The target was a DUF1161 domain-containing protein from Phyllobacterium, possibly a single domain of it: MVALCTALFSVGAQAASEKQRSVVACTTALAKKNLKPVSAPTATFNPRGNRVTVEGKATGGASYVCQTHNNMVISIAIK

The starting binder was an antibody Fv, with each chain numbered sequentially: VH: EVQLVESGGGLVQPGGSLRLSCAASEIISNNPEQRWVRQAPGKGLEWVSDIIEGGKTYYADSVKGRFSISRDNSKNTMYLQMSDLRAEDTAVYYCARIYVRYGQYHEVWGQGTTVTVSS VL: DIQMTQSPASLSASVGDRVTISCQASQDINYDLNWYQHKPGRAPKLLIFDALFLHTGVPSRFSGSGSGTHFTLTISSLQPEDIATYYCLQYWGDTLTFGGGTKVEIK

A model of the two together, with the target as the first chain:
């Protein structure tokens, strides 16, 4: 029981921590464009290349898609 | 500017083995993915294999159990060991590297090396 | 495996035309799609990564859009040097899959 849960937690814990770090990185990058998230973003983790997509809505009615590799912002699309 | 050079292609008989190399012109400290892609005559591009940061490897079903991807970071070189070669493995083999440098996404490709599997 | 259906298989257009190429994934792949240009005897060239973003050094007439299962590559004003075959590649799963390619020719 415990051993199985430990193995699953290891994978899940990595995804959760990568998402959280990338949300912070994307929020910082949005701030440099004078934009702020207006709601909790959606974050999607892909373990291939340690990639996270962060998307949501920002001030001024804008929508954003932010891509990270190893929690470093690579690109942001503003709609 | 990183450049990749493949080598080790050639003519080989069915059932034979061949090792391809992909050497990079510079050391890349953040190199999360390294990839082999091939194109058989008259066909489209086909993914063959990846090795990612941490050393985890992935293979297309068509080559699984016969091909092995590896790397030597001290030589900045990736390898594809091909065994039990078949006629359908005849192709131009390209290597690629995907990396992030100074917050920028980079993907670079070699010019390819030709493998011909023929009796 | 995730199947990628690319259309059209070929097209012919005039210099200056707007060209649109599409890829359909058999399941949701988020934004995990690249577009490549491939000319005979040359290495493939990355145009668009993560569905939306122009790769360094690629002309701004190239753009990408879409997410989930449907993706497009657009060439806003076709140039003679854009004669090539174009491929999408998905990288959501453990195995990567190219689309079948779209051959672009000038009339």
């Amino acid at each position: 029981m415990v051993a199985l849960c430990t193995a699953l937690f290891s994978v899940g814990a990595q995804a959760a921590s990568e998402k959280q770090r990338s949300v912070v990185a994307c929020t910082t990058a949005l701030a440099k464009k004078n934009l702020k998230p207006v709601s909790a973003p959606t974050a999607t983790f892909n373990p291939r290349g340690n990639r996270v997509t962060v998307e949501g809505k920002a001030t001024g009615g804008a929508s954003y898609v932010c891509q990270t590799h190893n929690n470093m912002v690579i690109s942001i699309a503003i709609k | 500017e990183v450049q990749l050079v493949e080598s080790g292609g050639g003519l080989v008989q069915p059932g034979g083995s061949l090792r391809l190399s992909c050497a990079a012109s510079e050391i890349i400290s953040n190199n999360p993915e390294q990839r082999w892609v091939r194109q058989a005559p008259g066909k489209g591009l086909e993914w063959v294999s990846d090795i990612i940061e941490g050393g985890k490897t992935y293979y297309a079903d068509s080559v699984k159990g016969r091909f092995s991807i590896s790397r030597d970071n001290s030589k900045n070189t990736m390898y594809l060991q091909m065994s039990d070669l078949r006629a359908e493995d005849t192709a131009v083999y390209y290597c690629a590297r995907i990396y992030v440098r100074y917050g920028q996404y980079h993907e670079v490709w070699g010019q390819g090396t030709t493998v011909t599997v023929s009796s | 495996d995730i199947q990628m259906t690319q259309s059209p298989a070929s097209l012919s257009a005039s210099v200056g035309d707007r060209v649109t190429i599409s890829c359909q994934a058999s399941q949701d792949i988020n934004y995990d799609l690249n577009w490549y240009q491939h000319k005979p005897g040359r290495a493939p060239k990355l145009l668009i990564f993560d569905a939306l973003f122009l790769h360094t050094g690629v002309p701004s007439r190239f753009s990408g859009s879409g997410s989930g299962t449907h993706f497009t590559l657009t060439i806003s004003s076709l140039q003679p040097e854009d004669i090539a075959t174009y491929y999408c590649l998905q990288y959501w799963g453990d195995t990567l899959t190219f689309g079948g390619g779209t051959k672009v020719e000038i009339k």

The site spanned target strands carrying Thr44 to Asn46, Arg51, Thr53, Glu55, Val65, Gln67, His69 and Val73 to Ala77, together with the loop residues Pro47 to Gly49 and Asn70. The light chain lay across the strands, the heavy chain reached His69 and Asn70, and both met Arg48. All structures and effects described here came from computational prediction of the interface, not from measurement. Each mutant was built on and compared with the reference, the best design up to that point.

The light Y31E/L96D mutant's predicted grip on the target was far looser than before. In CDR-L1, Tyr31 had rested on target Thr53, Glu55 and Val65 and hydrogen-bonded to Glu55, whereas Leu96 in CDR-L3 had only grazed target Arg48. The mutant could not be placed reliably on the target. Trading a ring for a carboxylate beside Glu55 was a plausible cause, but the two mutations were not separated.

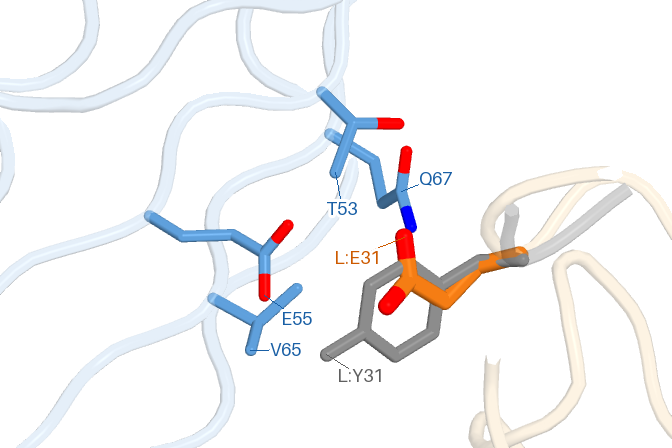
Light Y31E with target Thr53, Glu55, Val65 and Gln67, showing the old side chain in gray, the new in orange and the target in blue. Each close-up shows one of several predicted models, with close polar atoms joined by dashes; the text counts only contacts that most of the models share.

Heavy Y58E/light F53I was predicted to disfavor complex formation. Heavy Tyr58 in CDR-H2 had leaned against target Arg48, which the glutamate hardly reached despite its complementary charge. Light Phe53 in CDR-L2 had covered target Gln67, Ser75, Ile76 and Ala77, while isoleucine kept only Ser75. Either lost ring could have accounted for the decline.

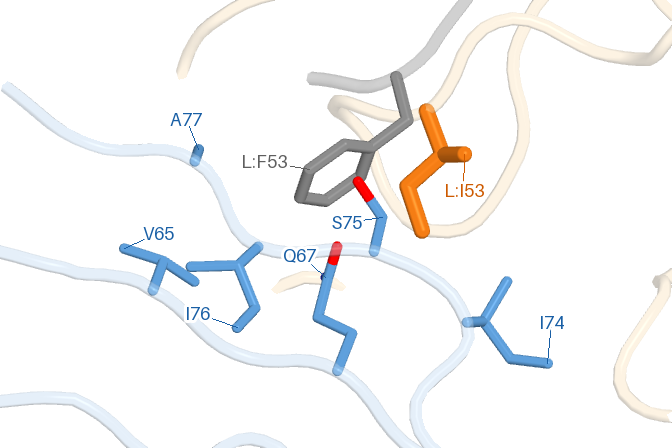
Light F53I with target Gln67, Ser75, Ile76 and Ala77.

Against the target, heavy V100F/Y102E performed better than the reference in the model and replaced it. Both positions lay in CDR-H3. Phe100 met target His69 and Ile74, as valine had, presumably with a broader nonpolar surface. Position 102 had no lasting contact before or after, although an indirect contribution could not be excluded.

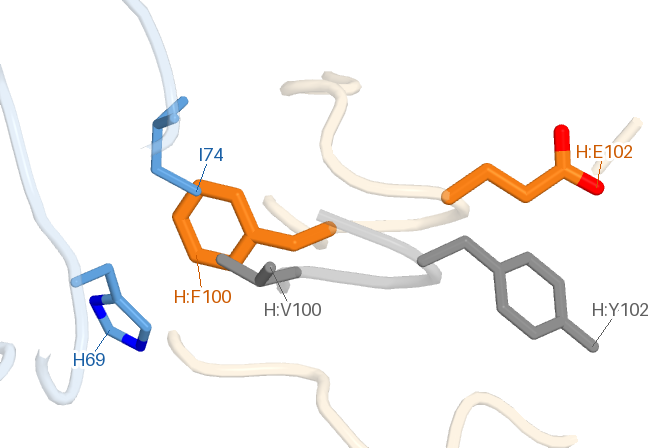
Heavy V100F/Y102E with target His69 and Ile74.

With heavy F100N, predicted binding deteriorated. Asparagine retained target Ile74 but lost His69. Since valine and phenylalanine had each touched both, this position appeared to need a hydrophobic side chain bridging the pair.

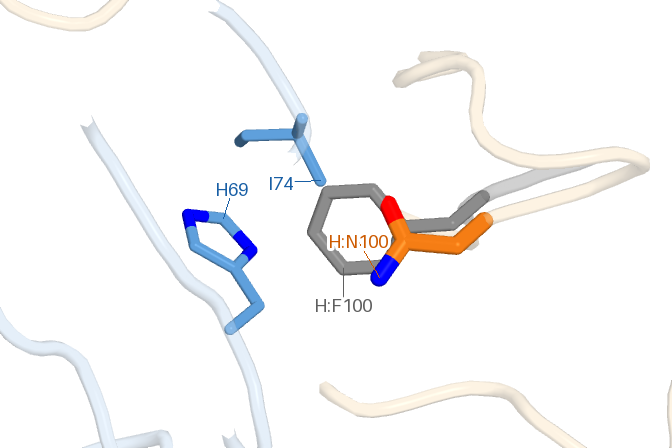
Heavy F100N with target His69 and Ile74.

The light L96T mutant's computed binding paralleled the reference. Threonine turned a marginal contact with target Arg48 into a hydrogen bond, and heavy Ile52 and light Thr95 also engaged Arg48, while heavy Glu53 bonded to target His69. However, target Arg51 lost its salt bridge to light Asp32 and its packing with light Tyr91. The gains and losses may have cancelled, and Leu96 was kept.

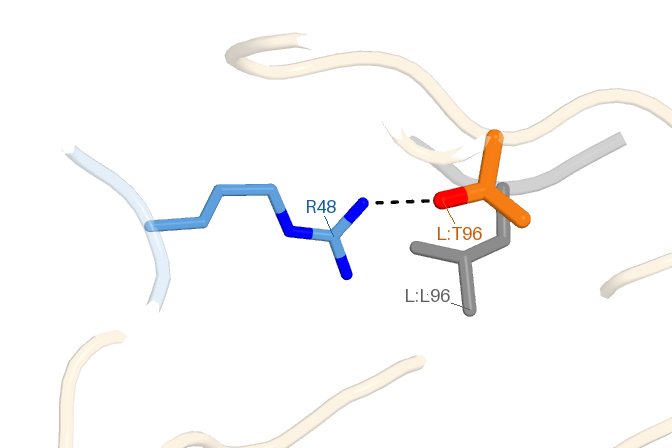
Light L96T with target Arg48.

The heavy P32R mutant's modelled grip was no tighter or looser than before. Pro32 in CDR-H1 had made no persistent contact. Arginine reached target His69, and heavy Phe100 picked up target Met72, but the new positive charge sat near target Arg51. Repulsion may have offset the added packing, and the mutation was dropped.

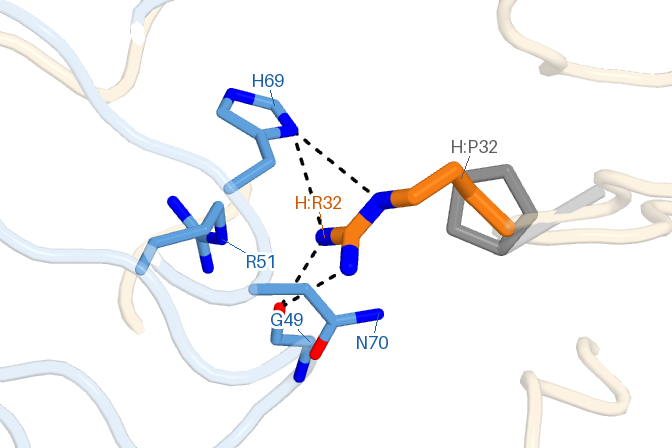
Heavy P32R with target Arg51 and His69.

Heavy E53S likely left complex formation unaffected. The shorter serine gave up the hydrogen bond from this CDR-H2 position to target Asn70. That bond therefore seemed to contribute little, as is common when water can substitute for a polar partner. Glu53 remained in the reference.

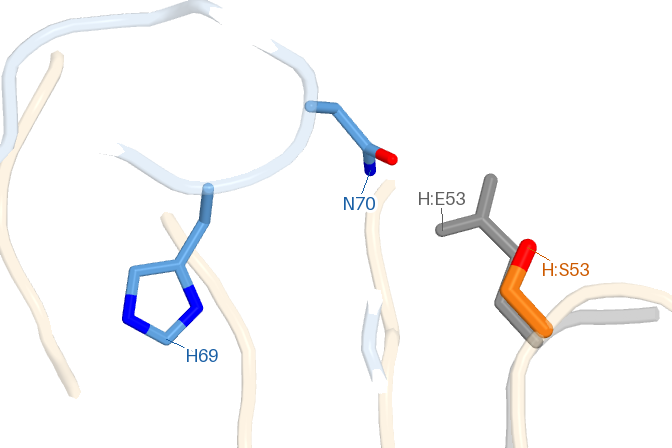
Heavy E53S with target His69 and Asn70.

Light L52I was computed to perform on par with the reference and was not adopted. Both isomers at this CDR-L2 position rested on target Val65, suggesting a hydrophobic contact indifferent to where the side chain branched.

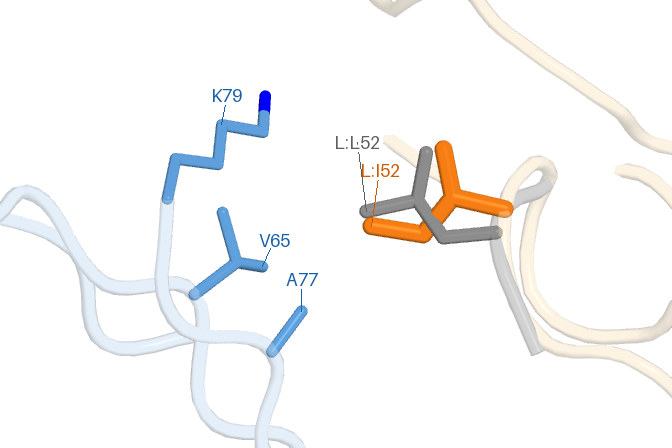
Light L52I with target Val65, Ala77 and Lys79.

For light Y31R/Y91F, predicted binding deteriorated sharply. Arg31 formed a salt bridge with target Glu55 and still touched Val65, but no longer covered Thr53. In CDR-L3, Phe91 preserved the tyrosine's packing on target Arg51 and made a backbone hydrogen bond to Asn46. Both charged replacements of Tyr31 had thus accompanied large losses, suggesting that its ring mattered more than charge pairing, though each came with a second mutation.

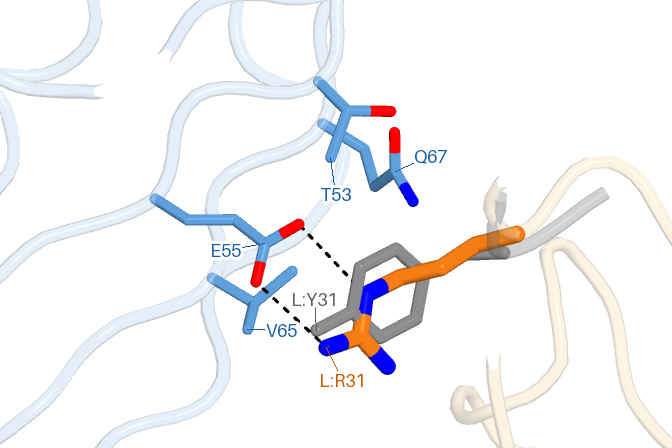
Light Y31R with target Thr53, Glu55 and Val65.

The heavy I52V mutant's modelled binding matched the reference. Ile52 in CDR-H2 had only brushed target Gly49, and the smaller valine made no regular contact. There was apparently little to lose, and isoleucine stayed.

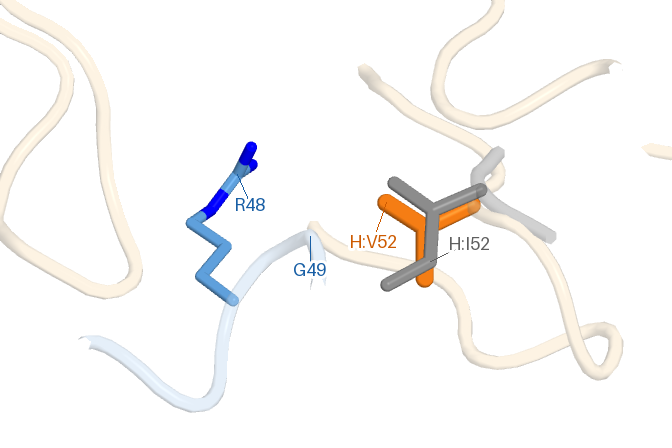
Heavy I52V with target Arg48 and Gly49.

The light D94S mutant's predicted grip was about as tight as before. Asp94 in CDR-L3 had been at the fringe of target Arg48, and serine bonded to that residue through the backbone. Meanwhile, light Asp32 and Tyr91 lost their contacts with target Arg51. With no net benefit, the mutation was set aside.

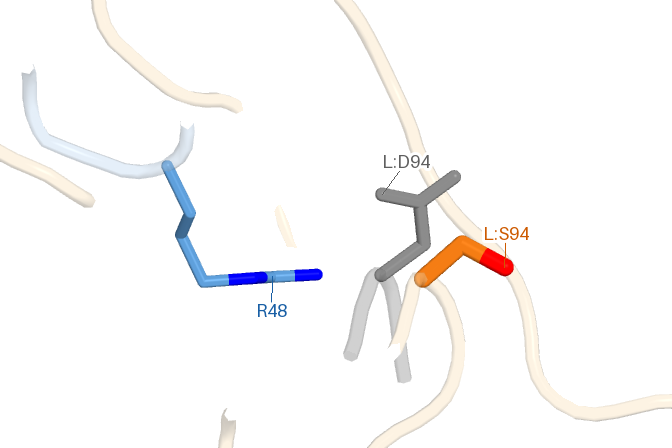
Light D94S with target Arg48.

Heavy G103L likely had no real effect on complex formation. Glycine at this CDR-H3 position had skimmed target Val73 and Ile74, and leucine added only an equally faint contact with Met72. The extra hydrophobic bulk seemed to find nowhere to settle and was not retained.

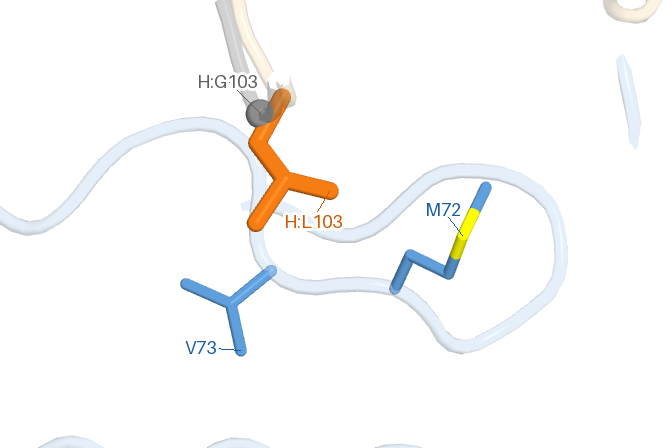
Heavy G103L with target Met72 and Val73.

Light L96F performed worse than the reference in the prediction, and leucine was kept. The ring packed against target Arg48 more than leucine had, so the contacts did not explain the loss. Position 96 usually lies near the junction of the heavy and light chains, where a larger group might have disturbed its neighbors.

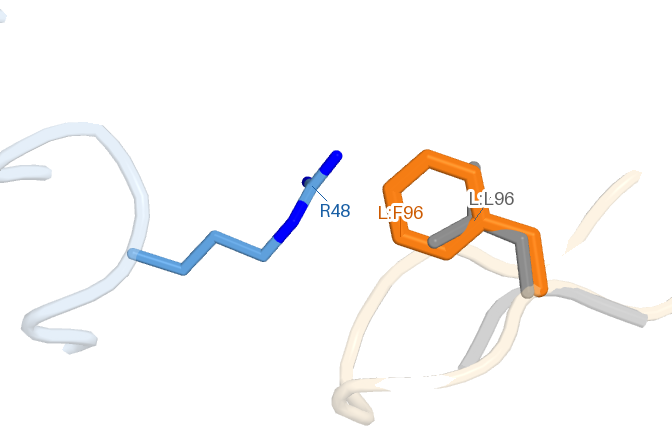
Light L96F with target Arg48.

With light D94Y, predicted binding persisted essentially unchanged. Tyrosine made a backbone hydrogen bond to target Arg48 and also lay against it. Aromatic rings often pair well with arginine, but this contact alone brought no clear gain, and Asp94 remained.

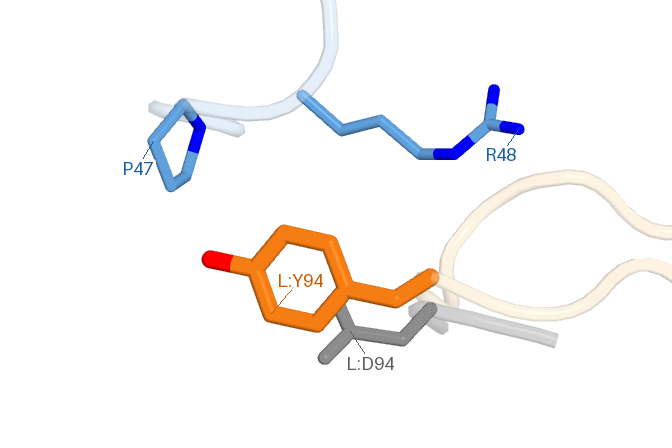
Light D94Y with target Pro47 and Arg48.

The light Y91D mutant's computed binding outperformed the reference, and it became the new one. Tyrosine had simply packed on target Arg51, whereas aspartate formed a salt bridge and a backbone hydrogen bond with it. A compact polar residue appeared to suit this arginine better than the ring had.

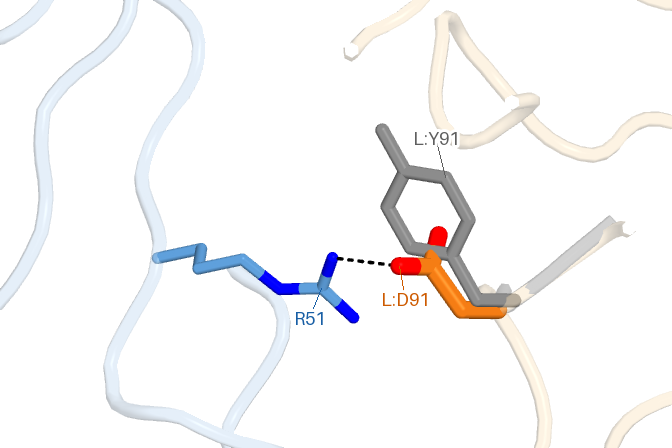
Light Y91D with target Arg51.

The light D94W mutant's predicted grip was tighter than before, and this mutation was also carried forward. Where aspartate had scarcely met target Arg48, tryptophan packed on both Arg48 and Pro47 and made a backbone hydrogen bond to Arg48. Serine and tyrosine had made that bond without benefit, so the indole's reach to Pro47 was the likelier explanation. Those mutants, however, had been tested before light Asp91 was present.

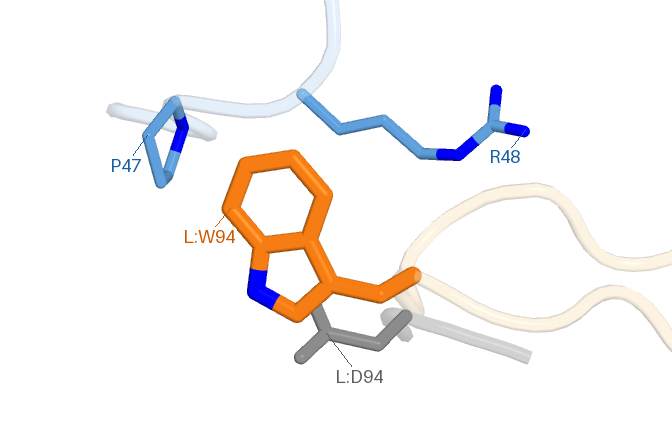
Light D94W with target Pro47 and Arg48.

Light D91N likely left complex formation much as it was, and aspartate was retained. Asparagine lost both bonds to target Arg51 and lay only loosely against Asn46, Arg48 and Arg51. The salt bridge was therefore apparently dispensable, at least alongside light Trp94. The earlier gain at position 91 may have owed as much to replacing the bulky tyrosine as to adding charge.

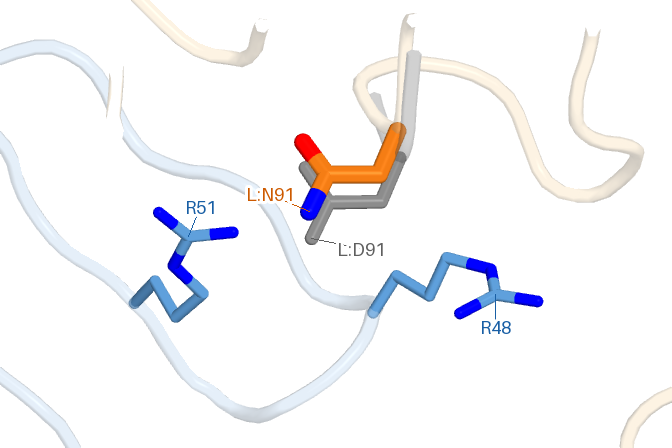
Light D91N with target Arg48 and Arg51.

Heavy Y105W/light L96Y was predicted to perform far worse than the reference. Heavy Tyr105 in CDR-H3 had rested on target Ile74, while tryptophan only grazed Ile74 and Arg51. Light Tyr96 packed on and hydrogen-bonded to target Arg48, but that arginine lost its salt bridge to heavy Glu33 and its backbone bond to light Gly93. New packing of heavy Asp50 and Tyr58 on Arg48, and a salt bridge from light Asp50 to target Arg51, evidently did not compensate. The result agreed with L96F in arguing against a ring at light 96, although Trp105 may have shared responsibility.

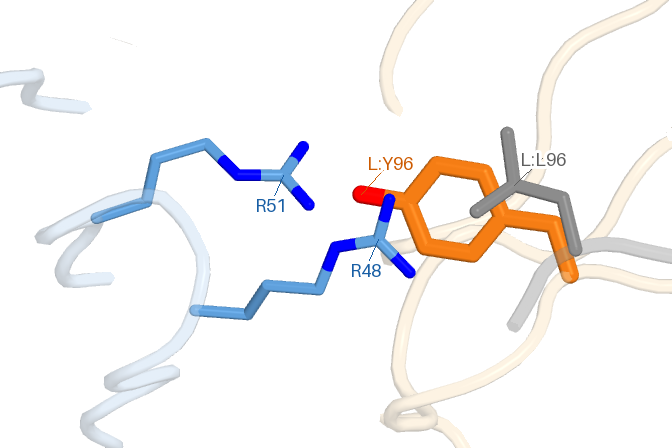
Light L96Y with target Arg48 and Arg51.

The best design carried heavy V100F/Y102E and light Y91D/D94W. It had a confidently modelled interface and was predicted to bind far better than the starting Fv.

Its sequence was: VH: EVQLVESGGGLVQPGGSLRLSCAASEIISNNPEQRWVRQAPGKGLEWVSDIIEGGKTYYADSVKGRFSISRDNSKNTMYLQMSDLRAEDTAVYYCARIYFREGQYHEVWGQGTTVTVSS VL: DIQMTQSPASLSASVGDRVTISCQASQDINYDLNWYQHKPGRAPKLLIFDALFLHTGVPSRFSGSGSGTHFTLTISSLQPEDIATYYCLQDWGWTLTFGGGTKVEIK

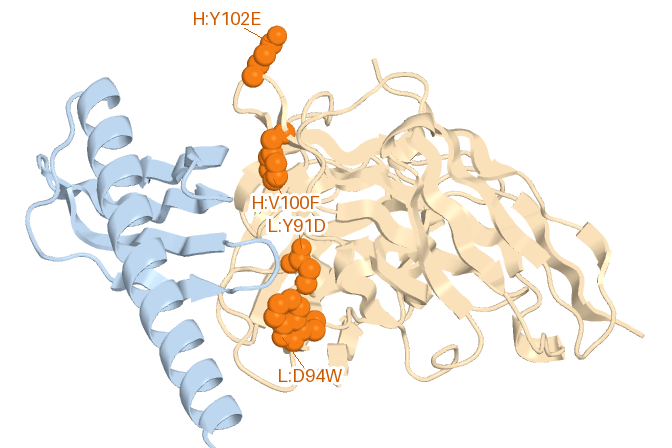
The final complex, with the target in pale blue, the binder in pale orange and the side chains that differ from the start as orange spheres.

Taken together, the predictions favored broad aromatic cover of this target: phenylalanine at heavy 100 over target His69 and Ile74, and tryptophan at light 94 over target Pro47 and Arg48. On the less direct evidence of double mutants, they also favored keeping light Tyr31 on target Thr53, Glu55 and Val65, and light Phe53 on target Gln67 and Ser75 to Ala77. The target's two arginines were met by acidic residues, heavy Glu33 and Asp50 at Arg48 and light Asp32 and Asp91 at Arg51, although a small neutral amide served about as well at light 91. Heavy 32, 52, 53 and 103 and light 52 tolerated the substitutions tried without gain. The predictions argued against a small polar residue at heavy 100, an aromatic ring at light 96 and, more tentatively, a charged residue in place of light Tyr31.